# Nanobody variants against a bacterial glutaredoxin

This site on bacterial glutaredoxin posed a problem of mixed chemistry. Aromatic and aliphatic side chains lay among glutamates, across a helix, a strand and neighboring loops. A binder had to cover the nonpolar surface without depriving the acidic groups of water or a polar partner.

Target sequence: MDVKEETSAAKKLGAEKARELIKSASRIVVMKGKKVTTFDRKQDKPSEDEMLAAMLGTTGNLRAPTVVRGKTVLVGFNAEIYEEFLG

Starting nanobody (VHH): QVQLVESGGALVQPGGSLRLSCAASGFTDSNGLMSWYRQAPGKEREWVAAIWSGRDFISYEDSVKGRFTISRDDARNTVYLQMNSLKPEDTAVYYCARYDRVGGVRRMYWGQGTQVTVSS

A model of the two together, with the target as the first chain:
């Protein structure tokens, strides 16, 4: 069971990395504080712009932490989701 | 009766360093997910760093990456936060937290917090 954290050091690299994750993932889960938003690309038709807006911080960086498990990407931190997905 | 106790908070000058400790007791799983959060006056509590030693997972919020290091001493059941290159923006009450099961119910357990003040 592979869990891989993705990071970016610069604004331009953040968007490029996020687009890579969007292309490879079937599901993206974005966690901001208590709010959890799920983009399921097979069942939903979210635009790339919607997903980027959720995944990137105000400086254009990929929000930390970003973790990949299989075809699911987790962006941000939520302890309950982490225990459920990775525990 | 589970308990998390933070210590090590102090007043320091910008650019200084502090090491916070979080001693855990009463938990049955020593390899659980441990986190640090902080709360500045008038702001919501925000996540800072996490360590999950059983999963070889360590991660940081972007504004502290490269300056803060989270670590764990399993023998002492203690998690540390080494804070270097401190900035006034790091001023907050720092809480350690653990999402864990007690009595069949999973929930967040929090310490009482330790104050860090970065000011010249």
């Amino acid at each position: 069971m592979d869990v891989k954290e993705e990071t970016s050091a610069a604004k331009k690299l953040g968007a490029e990395k996020a687009r890579e994750l969007i292309k490879s993932a079937s599901r993206i889960v974005v966690m901001k504080g208590k709010k959890v938003t799920t983009f399921d690309r097979k069942q939903d038709k979210p635009s790339e712009d919607e997903m980027l807006a959720a995944m990137l911080g105000t400086t254009g960086n990929l929000r930390a932490p970003t973790v990949v498990r299989g075809k699911t990407v987790l962006v941000g931190f939520n302890a309950e989701i982490y225990e459920e997905f990775l525990g | 009766q589970v308990q998390l106790v933070e210590s090590g908070g102090a007043l320091v000058q910008p650019g200084g360093s502090l090491r916070l400790s979080c001693a855990a007791s009463g938990f049955t799983d020593s390899n659980g997910l441990m986190s640090w959060y902080r709360q500045a006056p008038g702001k919501e509590r925000e996540w800072v760093a996490a360590i999950w030693s059983g999963r070889d997972f360590i991660s940081y919020e972007d504004s502290v990456k490269g300056r803060f290091t989270i670590s764990r001493d399993d023998a002492r059941n203690t998690v540390y936060l080494q804070m270097n290159s401190l900035k006034p923006e790091d001023t907050a009450v720092y809480y350690c937290a653990r999402y864990d099961r007690v009595g069949g119910v999973r929930r967040m357990y929090w310490g009482q917090g330790t104050q860090v003040t970065v000011s010249s």

All structures and outcomes described here came from computation, and none was measured in the laboratory. Residues are numbered sequentially along each chain, not by an antibody convention. Every substitution was made in the binder, and each variant was built from the best design so far and compared with it.

## CDR2 and neighboring CDR1

The first variant put alanine in place of Arg55 and asparagine in place of Ser59, both in CDR2, and was strongly disfavored by the calculation. Arg55 had rested against the target's C-terminal Gly87, while Ser59 had hydrogen-bonded to target Glu5 and touched Pro65. The variant had no reliable binding pose, and the two effects could not be separated.

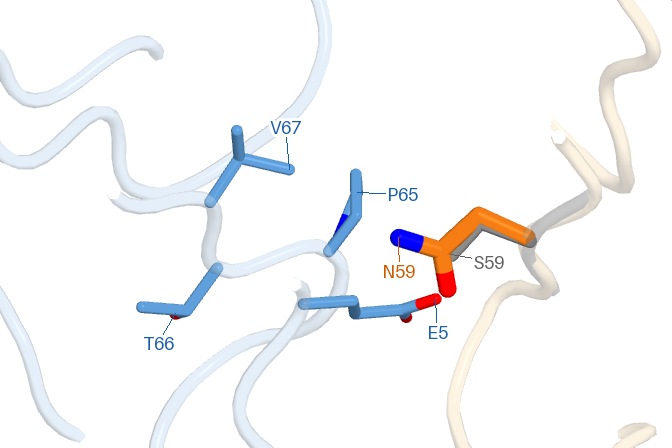
Asparagine (orange) in place of Ser59 (gray), overlaid on the earlier pose, with target Glu5, Pro65, Thr66 and Val67 in blue. These views use one predicted model apiece and draw its polar contacts as dashes; the text follows the consensus of the predictions, so the two can differ.

With lysine in place of Ser59, predicted binding was reduced. A lysine could in principle have paired with target Glu5, the serine's hydrogen-bond partner, but no dependable complex emerged. A complementary charge was apparently not enough here.

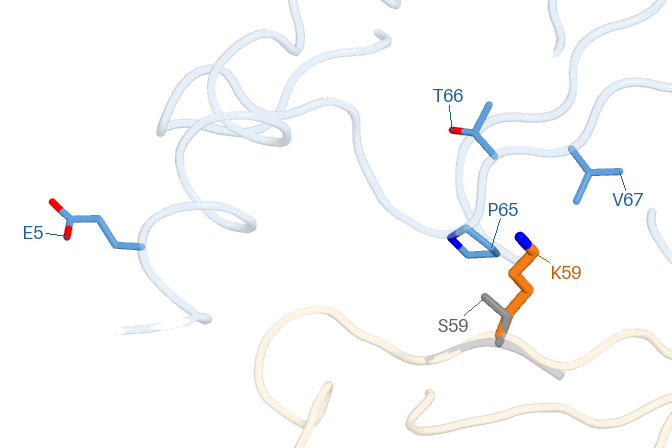
Lysine in place of Ser59, with target Glu5, Pro65, Thr66 and Val67.

Tryptophan in place of Ser35 in CDR1, together with asparagine in place of Trp52 in CDR2, was predicted to be deleterious. Ser35 had only grazed target Phe77, whereas Trp52 had covered target Tyr82, Glu83, Leu86 and Gly87. The pose became uncertain, perhaps through crowding at one position, loss of the broad ring at the other, or both.

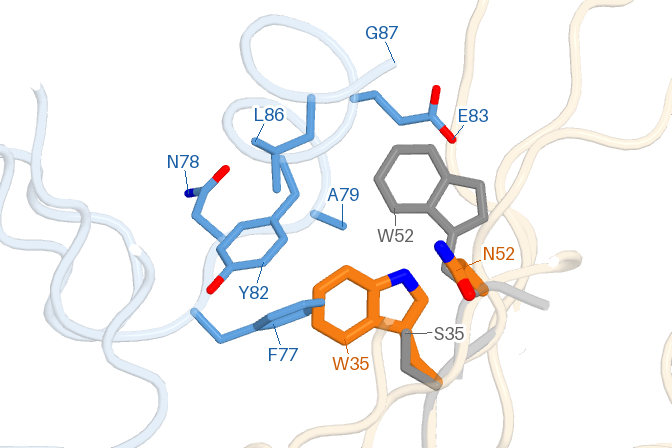
Asparagine in place of Trp52 and tryptophan in place of Ser35, overlaid on the earlier pose, with target Phe77, Tyr82, Glu83 and Leu86.

Glycine in place of Arg55 greatly reduced predicted binding. It removed the side chain that had met target Gly87, and the binder could no longer be placed reliably. Arginine's positive charge and hydrogen-bond donors plausibly suited the end of the target chain, although glycine may also have loosened the loop.

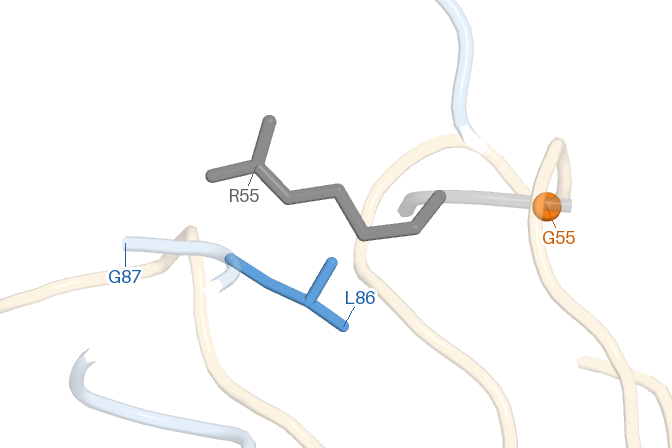
Glycine in place of Arg55, with target Leu86 and Gly87.

## The target's C-terminal helix and chain end

The calculation strongly disfavored aspartate in place of Tyr99 in CDR3. The tyrosine had lain across target Ala79, Glu80 and Glu83, and no credible pose was found without it. The likely cost was twofold: less packing surface, and a negative charge beside two glutamates.

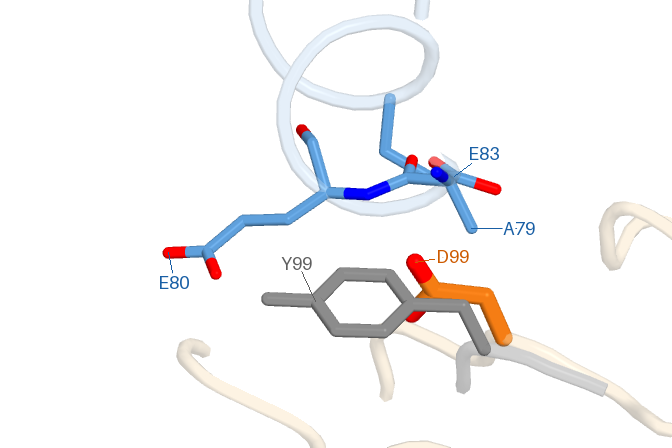
Aspartate in place of Tyr99, overlaid on the earlier pose, with target Ala79, Glu80 and Glu83.

Lysine in place of Gly54 in CDR2 was predicted to be beneficial and was carried forward. The glycine had made no consistent contact, and the lysine only brushed target Gly87. So light a touch hardly explained the gain, though added positive charge near the acidic end of the target may have helped.

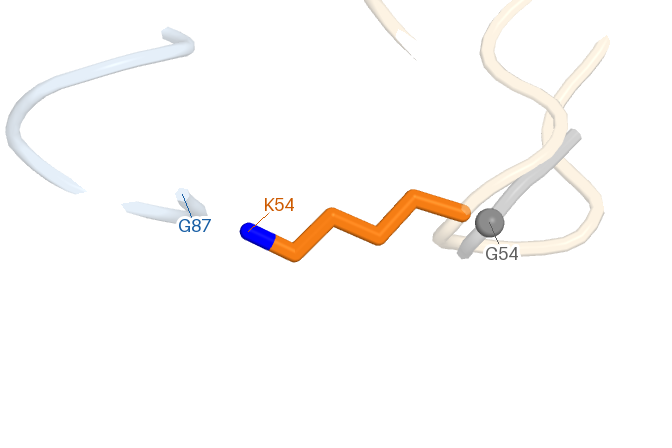
Lysine in place of Gly54, with target Gly87.

Methionine in place of Ala50 and asparagine in place of Trp52, both in CDR2, sharply reduced predicted binding. Ala50 had sat against target Phe77, and Trp52 against the end of the helix. As with the earlier variant carrying Asn52, the complex was poorly defined. That suggested a need for the ring, but the longer methionine could also have interfered.

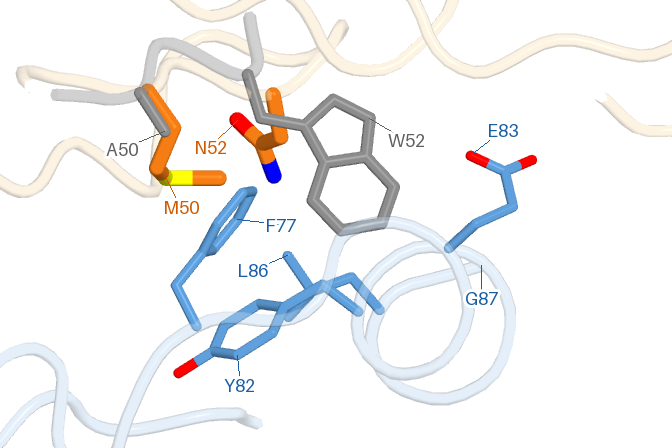
Asparagine in place of Trp52 and methionine in place of Ala50, with target Phe77, Tyr82, Glu83 and Leu86.

A variant with tyrosine in place of Ser35 and tryptophan in place of Arg55 was strongly disfavored by the calculation. In the best design so far, Arg55 hydrogen-bonded to the backbone of target Leu86 and Gly87, an arrangement that tryptophan would struggle to reproduce. Tyrosine may also have been too bulky where Ser35 had skimmed target Phe77. No trustworthy pose was available to distinguish these explanations.

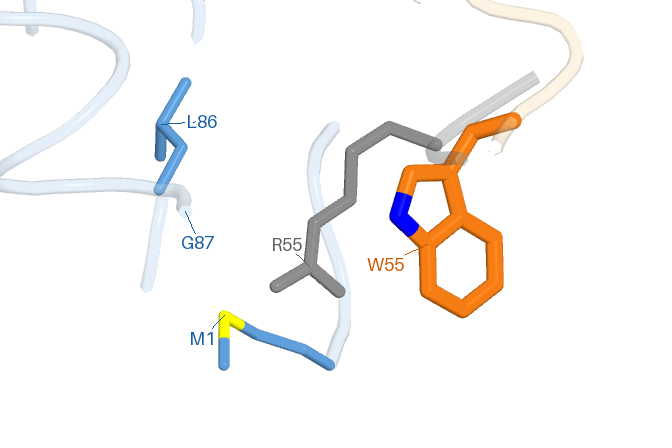
Tryptophan in place of Arg55, overlaid on the earlier pose, with target Met1, Leu86 and Gly87.

Predicted binding improved with glutamine in place of Met108 in CDR3, and the substitution was kept. Methionine had packed against target Ala79, which glutamine scarcely reached. The contacts did not account for the improvement, although a polar amide may have been better suited to the rim of the interface.

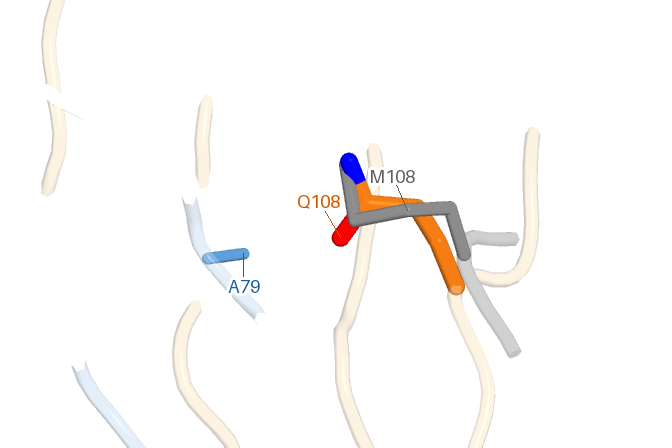
Glutamine in place of Met108, with target Ala79.

Tyrosine in place of Trp52 was predicted to be deleterious. It hydrogen-bonded to target Glu83 and still met Leu86, but gave up the packing against Tyr82, Glu83 and Gly87. Binder Arg106 also lost its packing against target Glu83. Binder Arg55 and Phe57 gained contact with target Leu86, and binder Asp62 a hydrogen bond to target Asn61, but these apparently did not make up for the smaller ring.

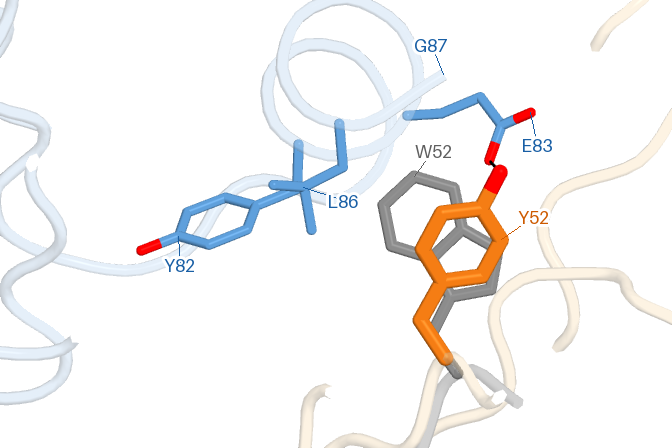
Tyrosine in place of Trp52, with target Tyr82, Glu83, Leu86 and Gly87.

## From the target's N-terminal segment to the helix

Valine in place of Phe57, combined with tyrosine in place of Ser59, was favored by the calculation, and both CDR2 substitutions were retained. Valine made no lasting contact where phenylalanine had met target Tyr82. Tyr59 exchanged the serine's hydrogen bond for packing across target Glu5, Pro65, Val67 and Tyr82, a largely nonpolar patch suited to an aromatic ring. Binder framework residue Lys65 also gained a salt bridge to target Glu5, and binder Arg55 settled against target Gly87. This variant alone could not apportion the credit.

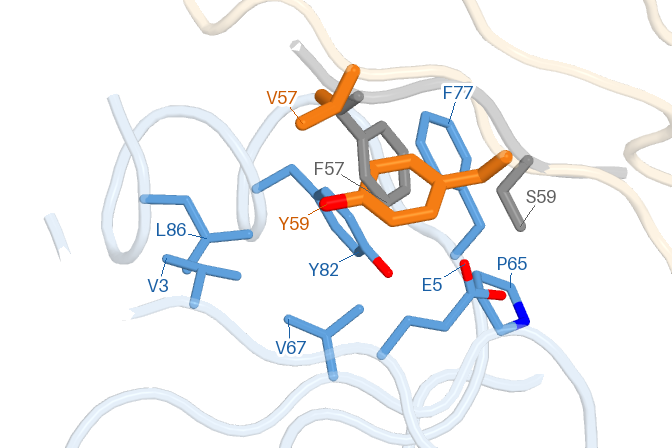
Tyrosine in place of Ser59 and valine in place of Phe57, with target Glu5, Pro65, Val67 and Tyr82.

Glycine in place of Arg55 with valine in place of Tyr99 was predicted to be highly deleterious. Arg55 had been touching target Met1 and Gly87 and bonding to the backbone of Leu86 and Gly87, while Tyr99 covered target Ala79, Glu80 and Glu83. With both side chains cut back, no convincing pose remained, consistent with the earlier single substitutions at these positions.

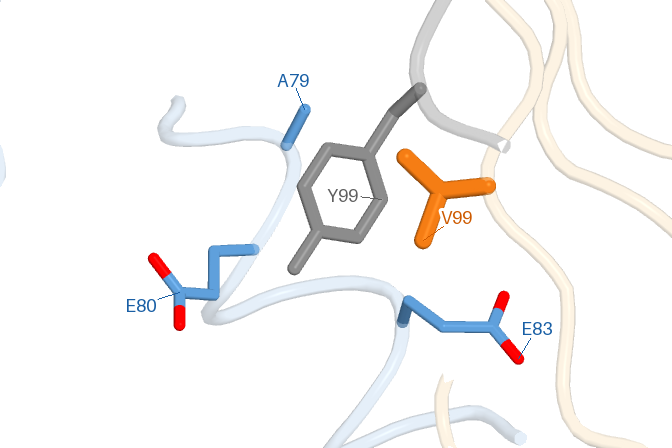
Valine in place of Tyr99, with target Ala79, Glu80 and Glu83.

Phenylalanine in place of Val57 reduced predicted binding. The restored ring reached target Val3 and Leu86, where valine had made no stable contact. However, binder Arg55 lost its packing and backbone hydrogen bond at target Gly87 and came near the positively charged target Arg69. With Tyr59 present, the smaller residue was therefore preferred, probably because it left Arg55 undisturbed.

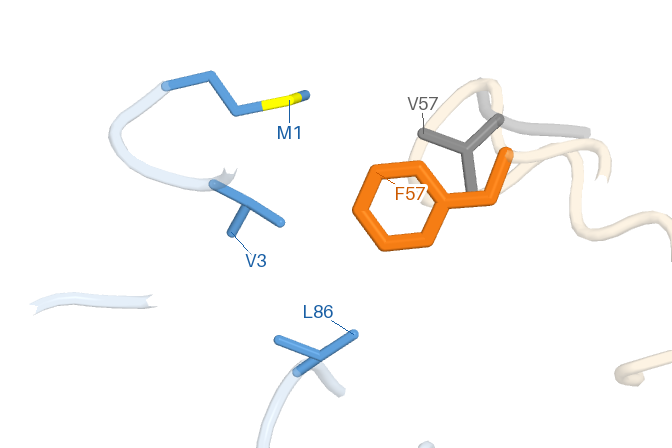
Phenylalanine in place of Val57, with target Met1, Val3 and Leu86.

## Around target Phe77 and Tyr82

The calculation strongly disfavored isoleucine in place of both Ala50 and Lys54. Ile50 kept contact with target Phe77 and added Tyr82, while binder Leu33 shifted from target Ala79 to Tyr82. Lys54 had by now formed a salt bridge with target Glu83 and packed against Gly87, whereas Ile54 only grazed Leu86 and Gly87. Binder Arg55 also left target Gly87 for Leu86 and the vicinity of Arg69. Either the lost charge or the added bulk could have been responsible.

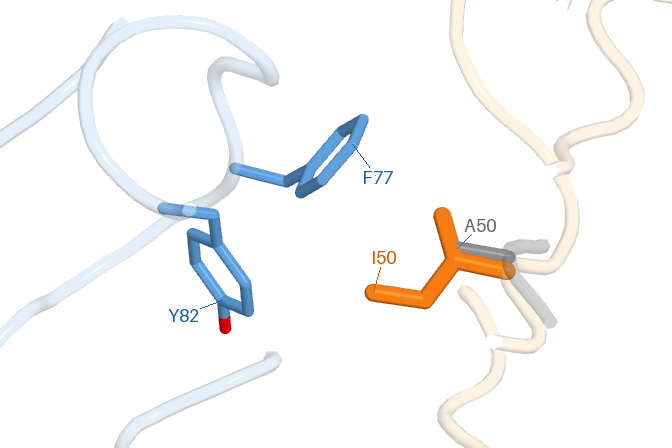
Isoleucine in place of Ala50, with target Phe77 and Tyr82.

With proline in place of Trp52 and histidine in place of Arg106 in CDR3, predicted binding was greatly reduced. The variant lacked both the ring that covered the helix end and the arginine that formed a salt bridge with target Glu83, and its pose was unresolved. Proline may have distorted CDR2, and a mostly neutral histidine would be a weak partner for glutamate, but neither effect was isolated.

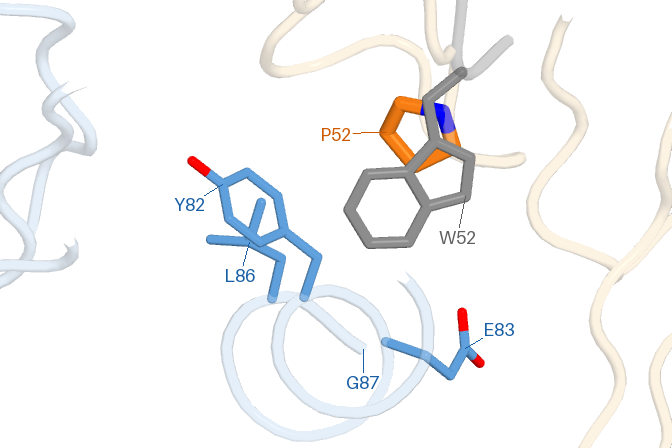
Proline in place of Trp52, with target Tyr82, Glu83, Leu86 and Gly87.

Serine in place of Tyr59 was predicted to be strongly deleterious. Serine recovered its hydrogen bond to target Glu5 and still touched Pro65, but did not reach Val67 or Tyr82. The salt bridges from binder Lys54 to target Glu83 and from binder Lys65 to target Glu5 disappeared, and binder Arg55 moved toward target Leu86 and Arg69. This single reversal showed that Tyr59 mattered alongside Val57, possibly by steadying the whole loop.

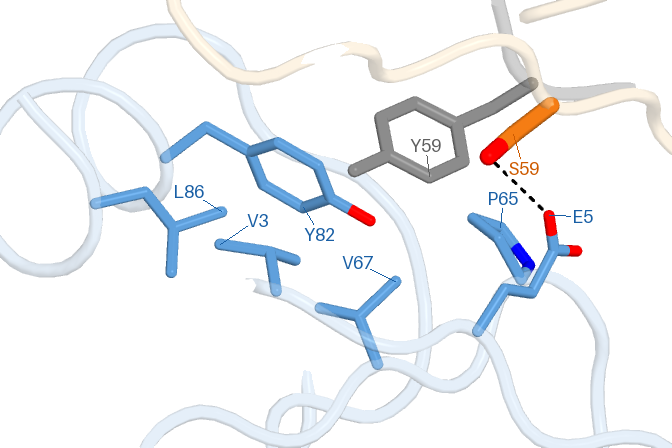
Serine in place of Tyr59, with target Glu5, Pro65, Val67 and Tyr82.

Leucine in place of Trp52 caused a large reduction in predicted binding. Of the tryptophan's target partners, only Leu86 remained. Binder Lys54 lost its salt bridge, and binder Arg55 its hydrogen bonds to the target backbone. Hydrophobicity alone seemed insufficient, and the broad indole probably helped position its polar neighbors.

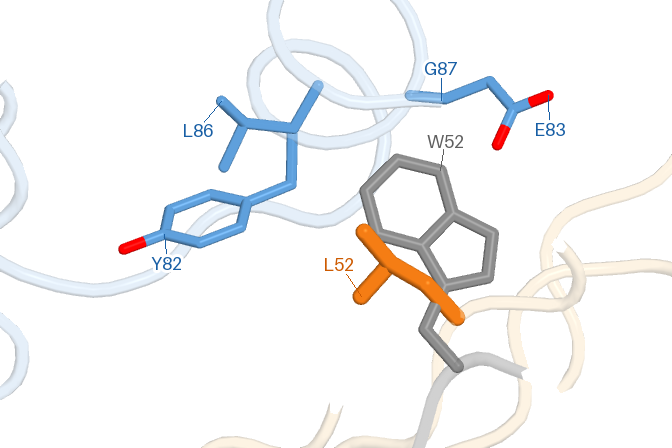
Leucine in place of Trp52, with target Tyr82, Glu83, Leu86 and Gly87.

Valine in place of Leu33 in CDR1 was disfavored by the calculation. The shorter side chain kept target Ala79 but lost Phe77, and binder Lys54 no longer packed against target Gly87. In the binder's CDR3, Arg106 switched from target Glu83 to Glu80, while Arg101 took over at Glu83. The rearranged salt bridges apparently did not offset the lost packing.

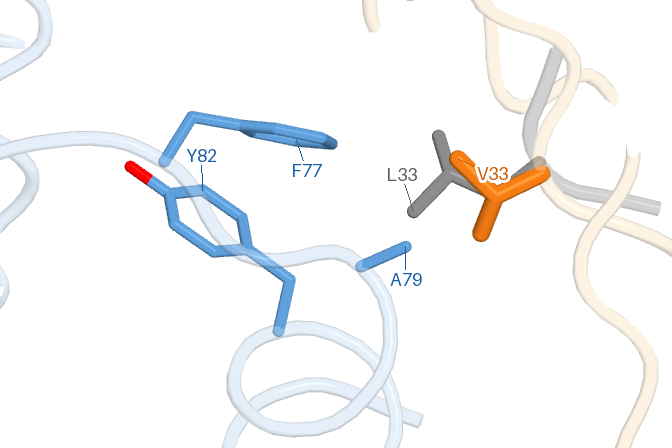
Valine in place of Leu33, with target Phe77, Ala79 and Tyr82.

## The interface as a whole

The best design overall carried lysine in place of Gly54, valine in place of Phe57, tyrosine in place of Ser59 and glutamine in place of Met108. Its predicted binding was greatly improved over the start, and its interface was modelled with moderate confidence.

Final sequence: QVQLVESGGALVQPGGSLRLSCAASGFTDSNGLMSWYRQAPGKEREWVAAIWSKRDVIYYEDSVKGRFTISRDDARNTVYLQMNSLKPEDTAVYYCARYDRVGGVRRQYWGQGTQVTVSS

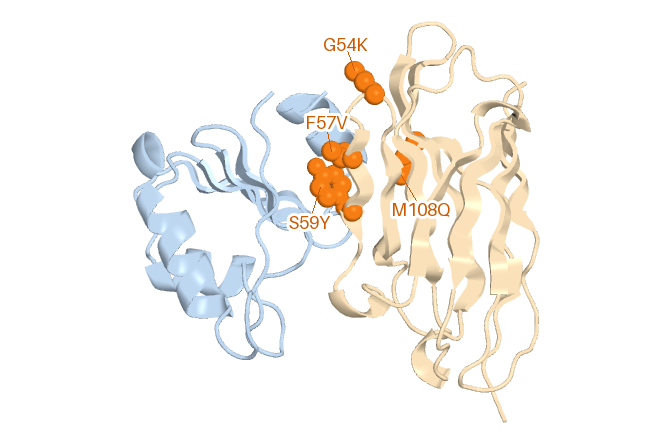
The final complex, with the target in pale blue, the binder in pale orange and the side chains that differ from the start as orange spheres.

The predictions favored broad aromatic coverage by the binder: Trp52 over the end of the target helix, Tyr59 across target Pro65, Val67 and Tyr82, and Tyr99 along target Ala79, Glu80 and Glu83. Target Phe77 was covered by binder Leu33, Ala50 and framework Trp47. Leucine was preferred to valine at position 33, whereas Ala50 was never varied alone and Trp47 was never varied at all.

Around these rings, the predictions favored well-placed positive charge, most clearly binder Arg55 at the backbone of target Leu86 and Gly87. Binder Lys54 and Arg106 paired with target Glu83, and binder Lys65 with target Glu5, although the contributions of Arg106 and Lys65 were not isolated. At the margins, binder Val57 and Gln108 were preferred despite making less contact.

The changes to avoid, by these calculations, were shrinking the binder's three main aromatic side chains, replacing Arg55, putting lysine at position 59, bringing an acid up to the helix glutamates, and adding bulk that drew Arg55 away from the target's chain end.